Designing a minibinder against a Cyanophyceae xylanase

The target is an endo-1,4-beta-xylanase from Cyanophyceae.

Target sequence: VYNEGELEYNEEHQQGVLKLLERLKAKGTPVAALGVQSHLWGNRFDLNYKKFGKFLKNVADLGLKIMITELDVIDKDLPLDIAKRDRLVAIAYEDYLNTVLAEKAVIAVVNWGFTDRHNWITPSIPRQDGAPARPLPFDTNLQPKLAWNAIARAIDRSPKR

Starting minibinder: HRHRLHLIFPPPPHLPRQALMFIFLPDGVRLPVVFDVGDGARNVSVVEADGRRFRVTIRVRKLPDGRLERDVEVEDLN

Co-folded model of the target and the binder:
Amino acid sequence: VYNEGELEYNEEHQQGVLKLLERLKAKGTPVAALGVQSHLWGNRFDLNYKKFGKFLKNVADLGLKIMITELDVIDKDLPLDIAKRDRLVAIAYEDYLNTVLAEKAVIAVVNWGFTDRHNWITPSIPRQDGAPARPLPFDTNLQPKLAWNAIARAIDRSPKR
Amino acid sequence: HRHRLHLIFPPPPHLPRQALMFIFLPDGVRLPVVFDVGDGARNVSVVEADGRRFRVTIRVRKLPDGRLERDVEVEDLN
Repeated sequence: VYNEGELEYNEEHQQGVLKLLERLKAKGTPVAALGVQSHLWGNRFDLNYKKFGKFLKNVADLGLKIMITELDVIDKDLPLDIAKRDRLVAIAYEDYLNTVLAEKAVIAVVNWGFTDRHNWITPSIPRQDGAPARPLPFDTNLQPKLAWNAIARAIDRSPKR
Repeated sequence: HRHRLHLIFPPPPHLPRQALMFIFLPDGVRLPVVFDVGDGARNVSVVEADGRRFRVTIRVRKLPDGRLERDVEVEDLN
């Protein structure tokens, strides 16, 4: 698996990775899958889902499988208010997963954690206001958040493989 | 009745303690699995989906170059 970060928002990087994969295939190098880290930014509304979906299709057309490997939503620049912040995080999950899961070559999705109690974002990408990050589908009391419902809907509505 | 996934990740600066994986099997089955992310972790879960039972084994080990290898095996128990 060839795993890559920062693909989702960067069309130039997408094209560069696609060209690399085409060259590796032409040389007979054994690559079975592309890993897409998928650390999303909840305030990044400039993700072009149509172009990203096309990129994934182009990877699949090379005969590769795709894995979403480190999915979470960075809430650093989202409102402090928990209800608003959690809603924006949920929207990010659902829009992204609706796009990527429409590609049948996507065979696994790894959420990079599952509960806000234990997340890498709070220590690594801290909020300016000092509040703990809320990037994951379950809260610190292991109760489902709107993001869990969003993930579940996207998975339930996805095409079967 | 066995499906295997071999996932290799670069080492990030911080790892979560546990992660949630959804596995999409060719027969349309979708398996949610929680697993420990750290080096040396071995996770065995019995998961029910669509009235069927599956054993999912996830083994995590650190490669010599620092990357983490995750070996995933799914066994249909029906």

All structures here are computed, and each change in binding is a prediction of how well a variant's interface forms, not a measurement.

The first mutant combines F22L and R30S, and is predicted to bind worse than the starting design. Binder F22, on strand 2, lies against target W148, I151 and I155. Leucine keeps the backbone hydrogen bond to target V109 but no longer reaches W148 or I151. On strand 3, serine gives up the hydrogen bonds that binder R30 makes to target I155 and S158. Either shortened side chain could explain the result, and the starting design remains the current lead.

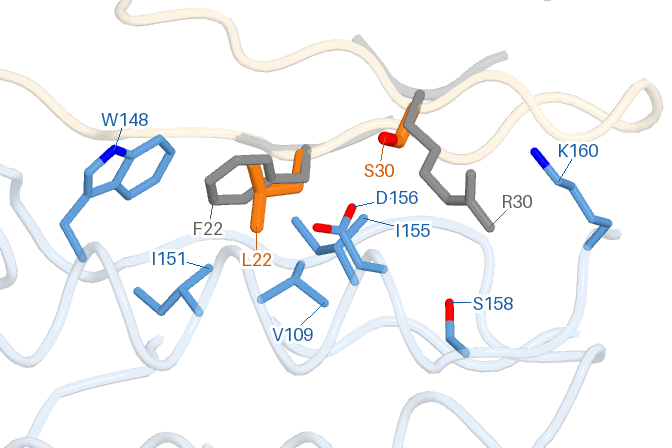
F22L and R30S near target W148, I151, I155 and S158, with old side chains in gray, new ones in orange and target residues in blue. Here and below, any dashes link polar atoms that lie close in one sampled model; the text follows the consensus of the predictions, so the two can differ.

R17S with G28Y is predicted to diminish binding. Binder R17 rests on target H118 from a loop, whereas serine hardly reaches it. The tyrosine on strand 3 adds a contact with target K160, which apparently cannot make up for losing the arginine, the backbone freedom of glycine, or both. Neither substitution is kept.

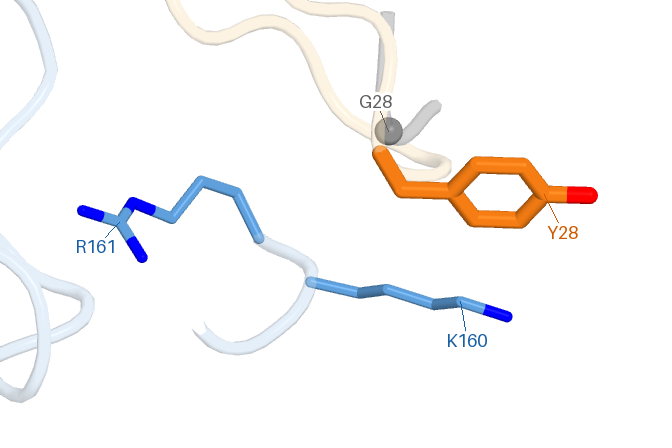
G28Y beside target K160 and R161.

With R17K alone, predicted affinity is essentially unchanged. Lysine lies against target H118 as arginine does, suggesting that either long, positively charged side chain serves here. The current lead keeps R17.

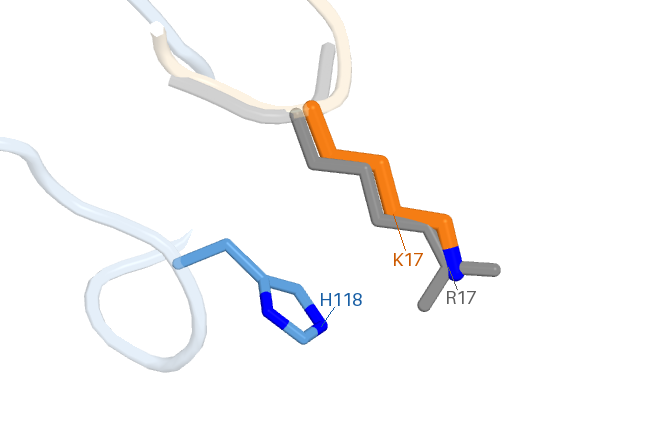
R17K beside target H118.

Pairing P16N with F22L is expected to reduce affinity, and the mutant is set aside. In the binder's loop, asparagine trades proline's packing against target W112 and G113 for hydrogen bonds to the backbone of target W112 and W120. Nearby contacts shift: binder P12 and P13 meet target W112 while binder L15 leaves it. Leucine at 22 again misses target W148 and I151, so the loop change cannot be judged separately.

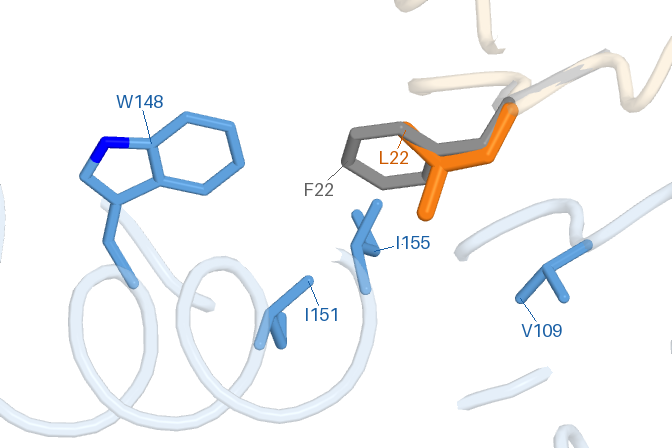
F22L among target V109, W148, I151 and I155.

The mutant carrying F22M and L25D scores far below the current lead and is dropped. It cannot be placed reliably on the target, so there are no new contacts to read. Both substitutions fall on strand 2: one removes the ring that meets target W148, I151 and I155, and the other puts a charge where leucine only grazes target R161. Losing hydrophobic side chains here may unsettle the interface or the binder's own fold.

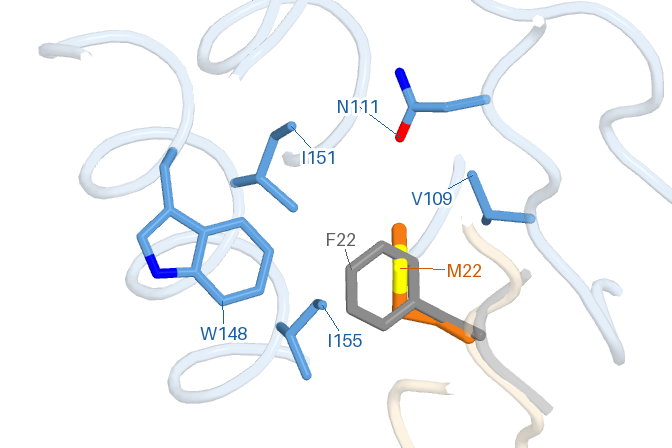
F22M with target V109, W148, I151 and I155.

Predicted affinity decreases with L20V and G28A, so neither is retained. Valine on strand 2 preserves the backbone hydrogen bond to target N111 and the contact with target F114, while alanine gains a contact with target K160. The contacts do not explain the decline, although this mutant, like the one with G28Y, removes the binder's glycine at 28.

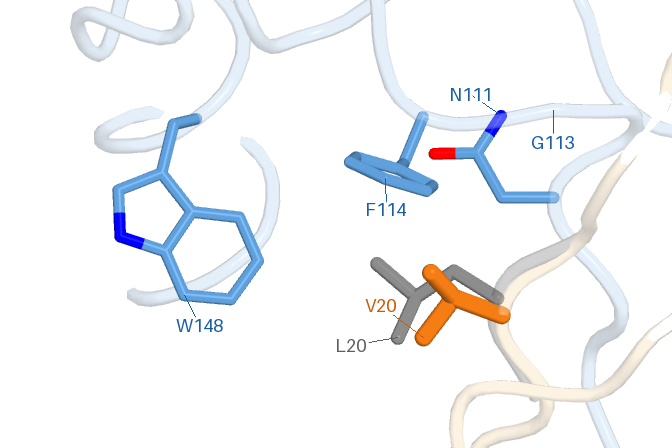
L20V near target N111, G113, F114 and W148.

I23G together with L25F is predicted to bind much worse, and the current lead stands. No dependable bound arrangement emerges. Binder I23 and L25 only brush target I107 and R161, respectively, so lost direct contact is an unlikely explanation. Isoleucine favors a strand and glycine is very flexible, which suggests that strand 2 may lose the shape it needs to pair with the target.

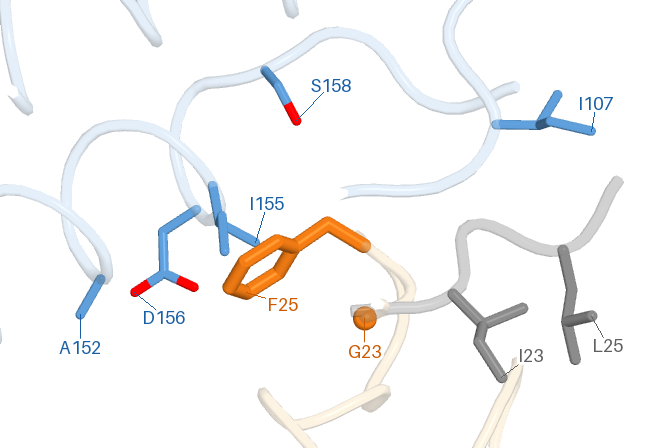
L25F and I23G laid onto the earlier design's pose, with target I107, A152, I155 and D156.

Combining L5A and I23E is expected to reduce affinity sharply. Again the binder's placement is uncertain, and the mutant is discarded. Binder L5, on strand 1, makes only glancing contact with target M67 and I107, as binder I23 does with the latter. Shrinking one and charging the other may disrupt hydrophobic packing that supports the binder's strands.

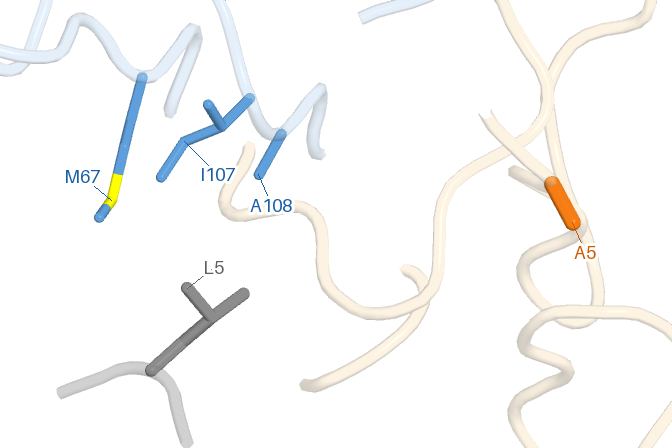
L5A laid onto the earlier design's pose, near target M67, I107 and A108.

F9H with P10E is predicted to boost binding. On strand 1, binder F9 rests against target T69, while histidine instead meets target N3 and W112 and hydrogen bonds to target E70. Glutamate at loop position 10 gives up proline's contact with target N3 and scarcely engages the target. A ring able to donate a hydrogen bond plausibly suits the acidic E70 better than phenylalanine does, though neither substitution is tested alone. This mutant becomes the current lead.

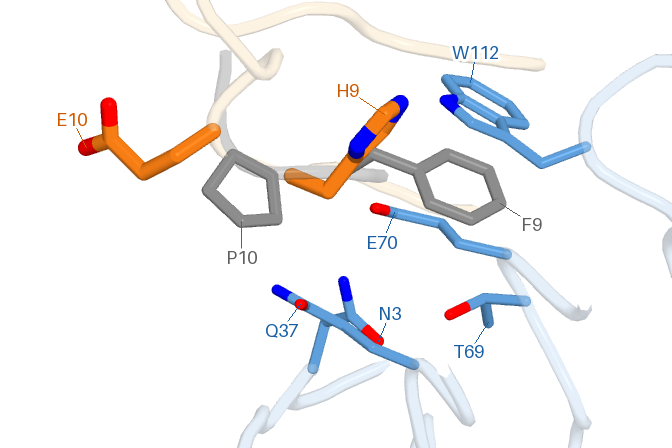
F9H and P10E near target N3, T69, E70 and W112.

Adding P12R is expected to enhance affinity. Proline in this binder loop lies against target W112 and W120. Arginine keeps the W120 contact, hydrogen bonds to target Q37 and forms a salt bridge with target E70. The gain belongs to this single substitution, probably because a long side chain can run past the tryptophan and deliver a positive charge to the carboxylate. R12 joins H9 and E10 in the current lead.

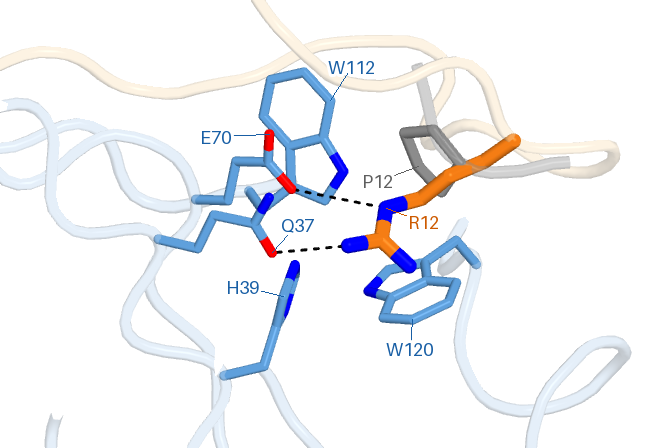
P12R among target Q37, E70, W112 and W120.

The R17F and A19S mutant scores below the current lead and is not kept. Phenylalanine still touches target H118, and serine on strand 2 adds hydrogen bonds to the backbone of target N111 and G113. Elsewhere, binder I8 loses its backbone hydrogen bond to target N3. The lost charge at 17 may matter, or the serine's bonds may not repay the cost of taking its hydroxyl out of water.

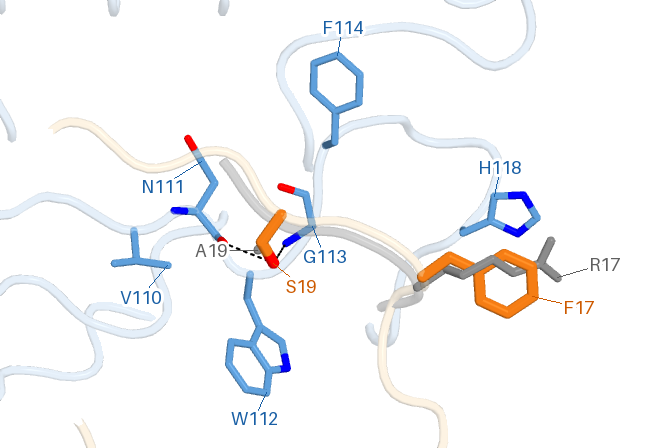
A19S and R17F near target N111, G113 and H118.

With H6N and R70E in the binder, predicted affinity increases. Position 6, on strand 1, only skims target V1 and M67 before and after, and position 70, on strand 6, stays at the fringe of target W112. The contacts offer no explanation, though an effect on the binder's charge or fold is possible. Both substitutions are carried into the current lead.

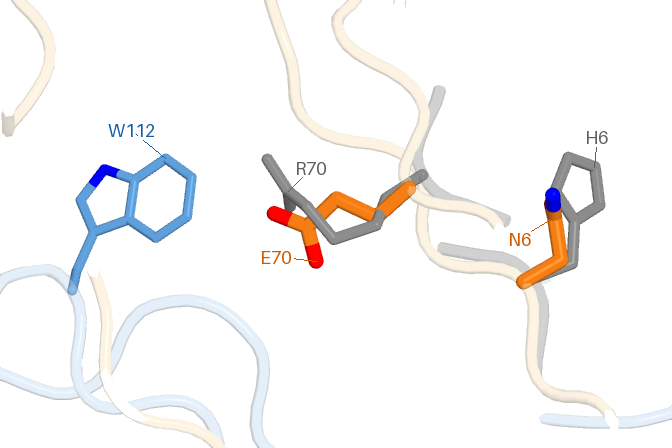
Binder substitutions H6N and R70E, with target W112.

I8L plus F24P is predicted to diminish binding greatly, and both are dropped. Leucine on strand 1 retains the backbone hydrogen bond to target N3. Binder F24, on strand 2, nestles among target L101, I107, V109, I155 and R161, and its backbone pairs with I107. Proline touches only I107 and R161 and loses that pairing. Having neither an aromatic ring nor a backbone NH, it is the likelier cause.

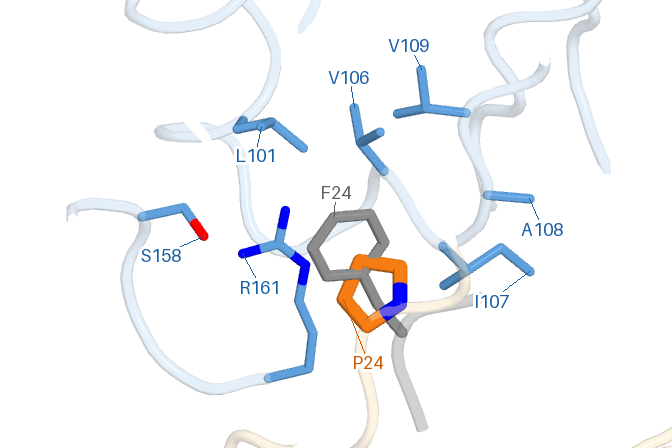
F24P among target L101, I107, V109 and R161.

A mutant with H14L and Q18A is predicted to bind worse, leaving the current lead in place. Binder H14 spans target W120, P123 and S124 from the loop, but leucine retains only P123. On strand 2, alanine touches target F114 and lacks the backbone hydrogen bond that binder Q18 makes with target G113. The lost contact between the histidine and tryptophan rings may matter, but the two substitutions cannot be separated.

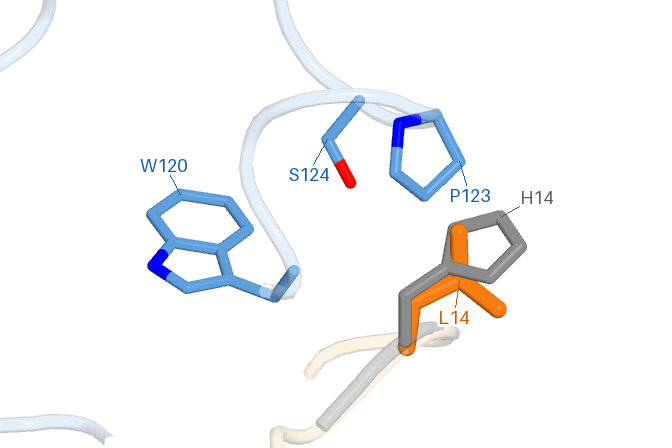
H14L beside target W120, P123 and S124.

F22W with I23V scores about level with the current lead and is not adopted. Tryptophan keeps the backbone bond to target V109 and the packing against target W148 and I155, though not I151. Valine, like isoleucine, makes little contact with target I107. Set beside the earlier mutants, this suggests that binder position 22 prefers an aromatic ring to leucine or methionine, and position 23 a branched hydrophobic residue to glycine or glutamate.

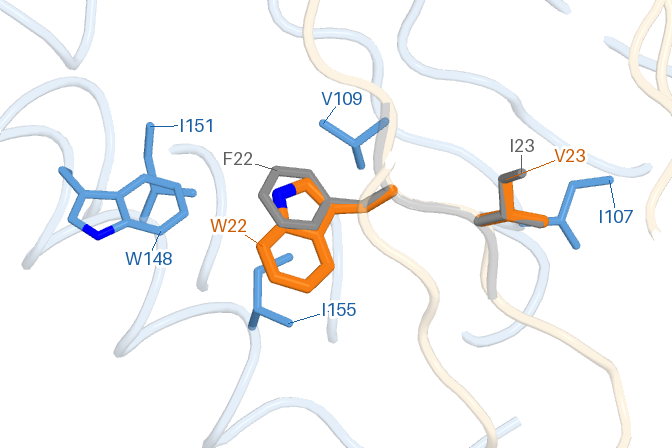
F22W and I23V near target I107, V109, W148 and I155.

Predicted affinity hardly moves with A19M and P26D, so the current lead is unchanged. Methionine keeps alanine's contact with target W112 and extends to target V110, while loop position 26 remains marginal to target R161. The backbone bond between binder Q18 and target G113 disappears here too, so its loss need not lower predicted binding.

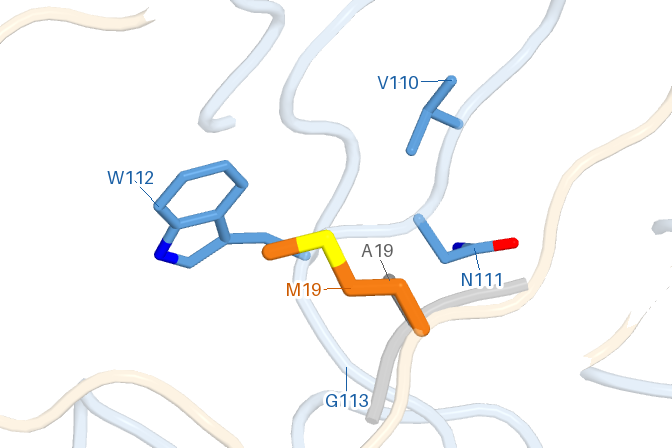
A19M beside target V110, N111, W112 and G113.

Together, N6L and P16L are expected to reduce affinity, and neither is kept. Binder position 6 still has little contact with the target. Leucine at 16 holds on to target W112 and G113 but exchanges target W120 for N119, and binder H14 comes away from target P123 and S124. As with P16N, the loop's contacts rearrange, hinting that proline's rigidity helps organize it.

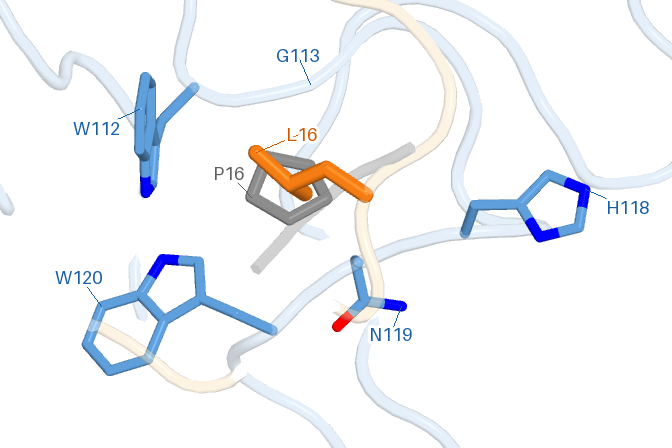
P16L near target W112, G113, N119 and W120.

Q18L with A19S is predicted to bind worse and is set aside. The backbone hydrogen bond at binder position 18 moves from target G113 to F114. Serine again bonds to the backbone of target N111 and G113, while binder positions 19 and 37 both lose contact with target W112. Both A19S mutants decline and the A19M mutant does not, which fits a preference for a nonpolar side chain without proving it.

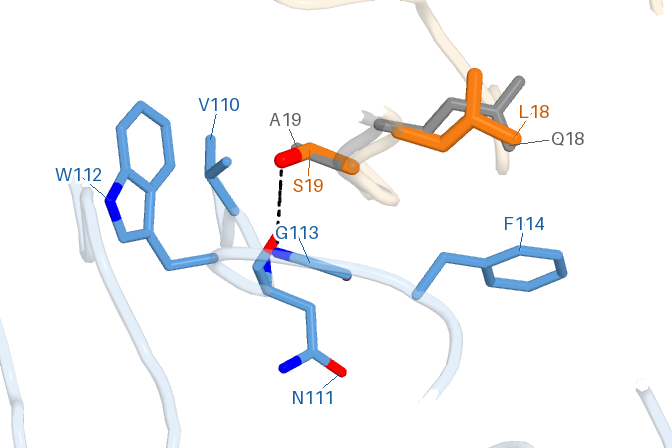
A19S and Q18L near target N111, W112, G113 and F114.

The best design overall carries H6N, F9H, P10E, P12R and R70E. It is predicted to bind far better than the starting design, and its interface is modelled with confidence.

Final minibinder: HRHRLNLIHEPRPHLPRQALMFIFLPDGVRLPVVFDVGDGARNVSVVEADGRRFRVTIRVRKLPDGRLEEDVEVEDLN

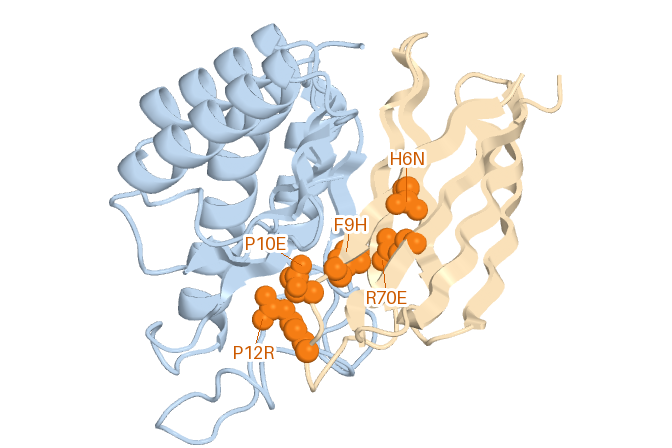
The whole final complex, with the target in pale blue, the binder in pale orange and the side chains that differ from the start as orange spheres.

The predictions favor a binder that pairs a strand with the target's backbone and surrounds it with hydrophobic packing. Binder Q18, L20, F22 and F24 hydrogen bond to target G113, N111, V109 and I107, respectively. Aromatic side chains appear to suit binder position 22, against target W148 and I155, and position 24, against target L101, V109 and I155. Leucine at binder position 20 covers target F114, and nonpolar residues seem preferred at binder positions 19 and 23.

Around target E70, the predictions favor polar partners: arginine at binder position 12, the only gain traced to a single substitution, and probably histidine at 9. In the binder's loop, they support keeping H14 and P16 against target W120, with arginine or lysine at 17 beside target H118. Binder N6 and E70 are favored as a pair, for reasons the contacts do not reveal.

What the predictions most discourage is disturbing strand 2: every steep decline involves proline, glycine or an acidic residue within binder positions 23 to 25, always alongside another substitution. They also caution, again from paired substitutions, against losing the ring at 22, placing serine at 19, and replacing binder P16, Q18 or G28.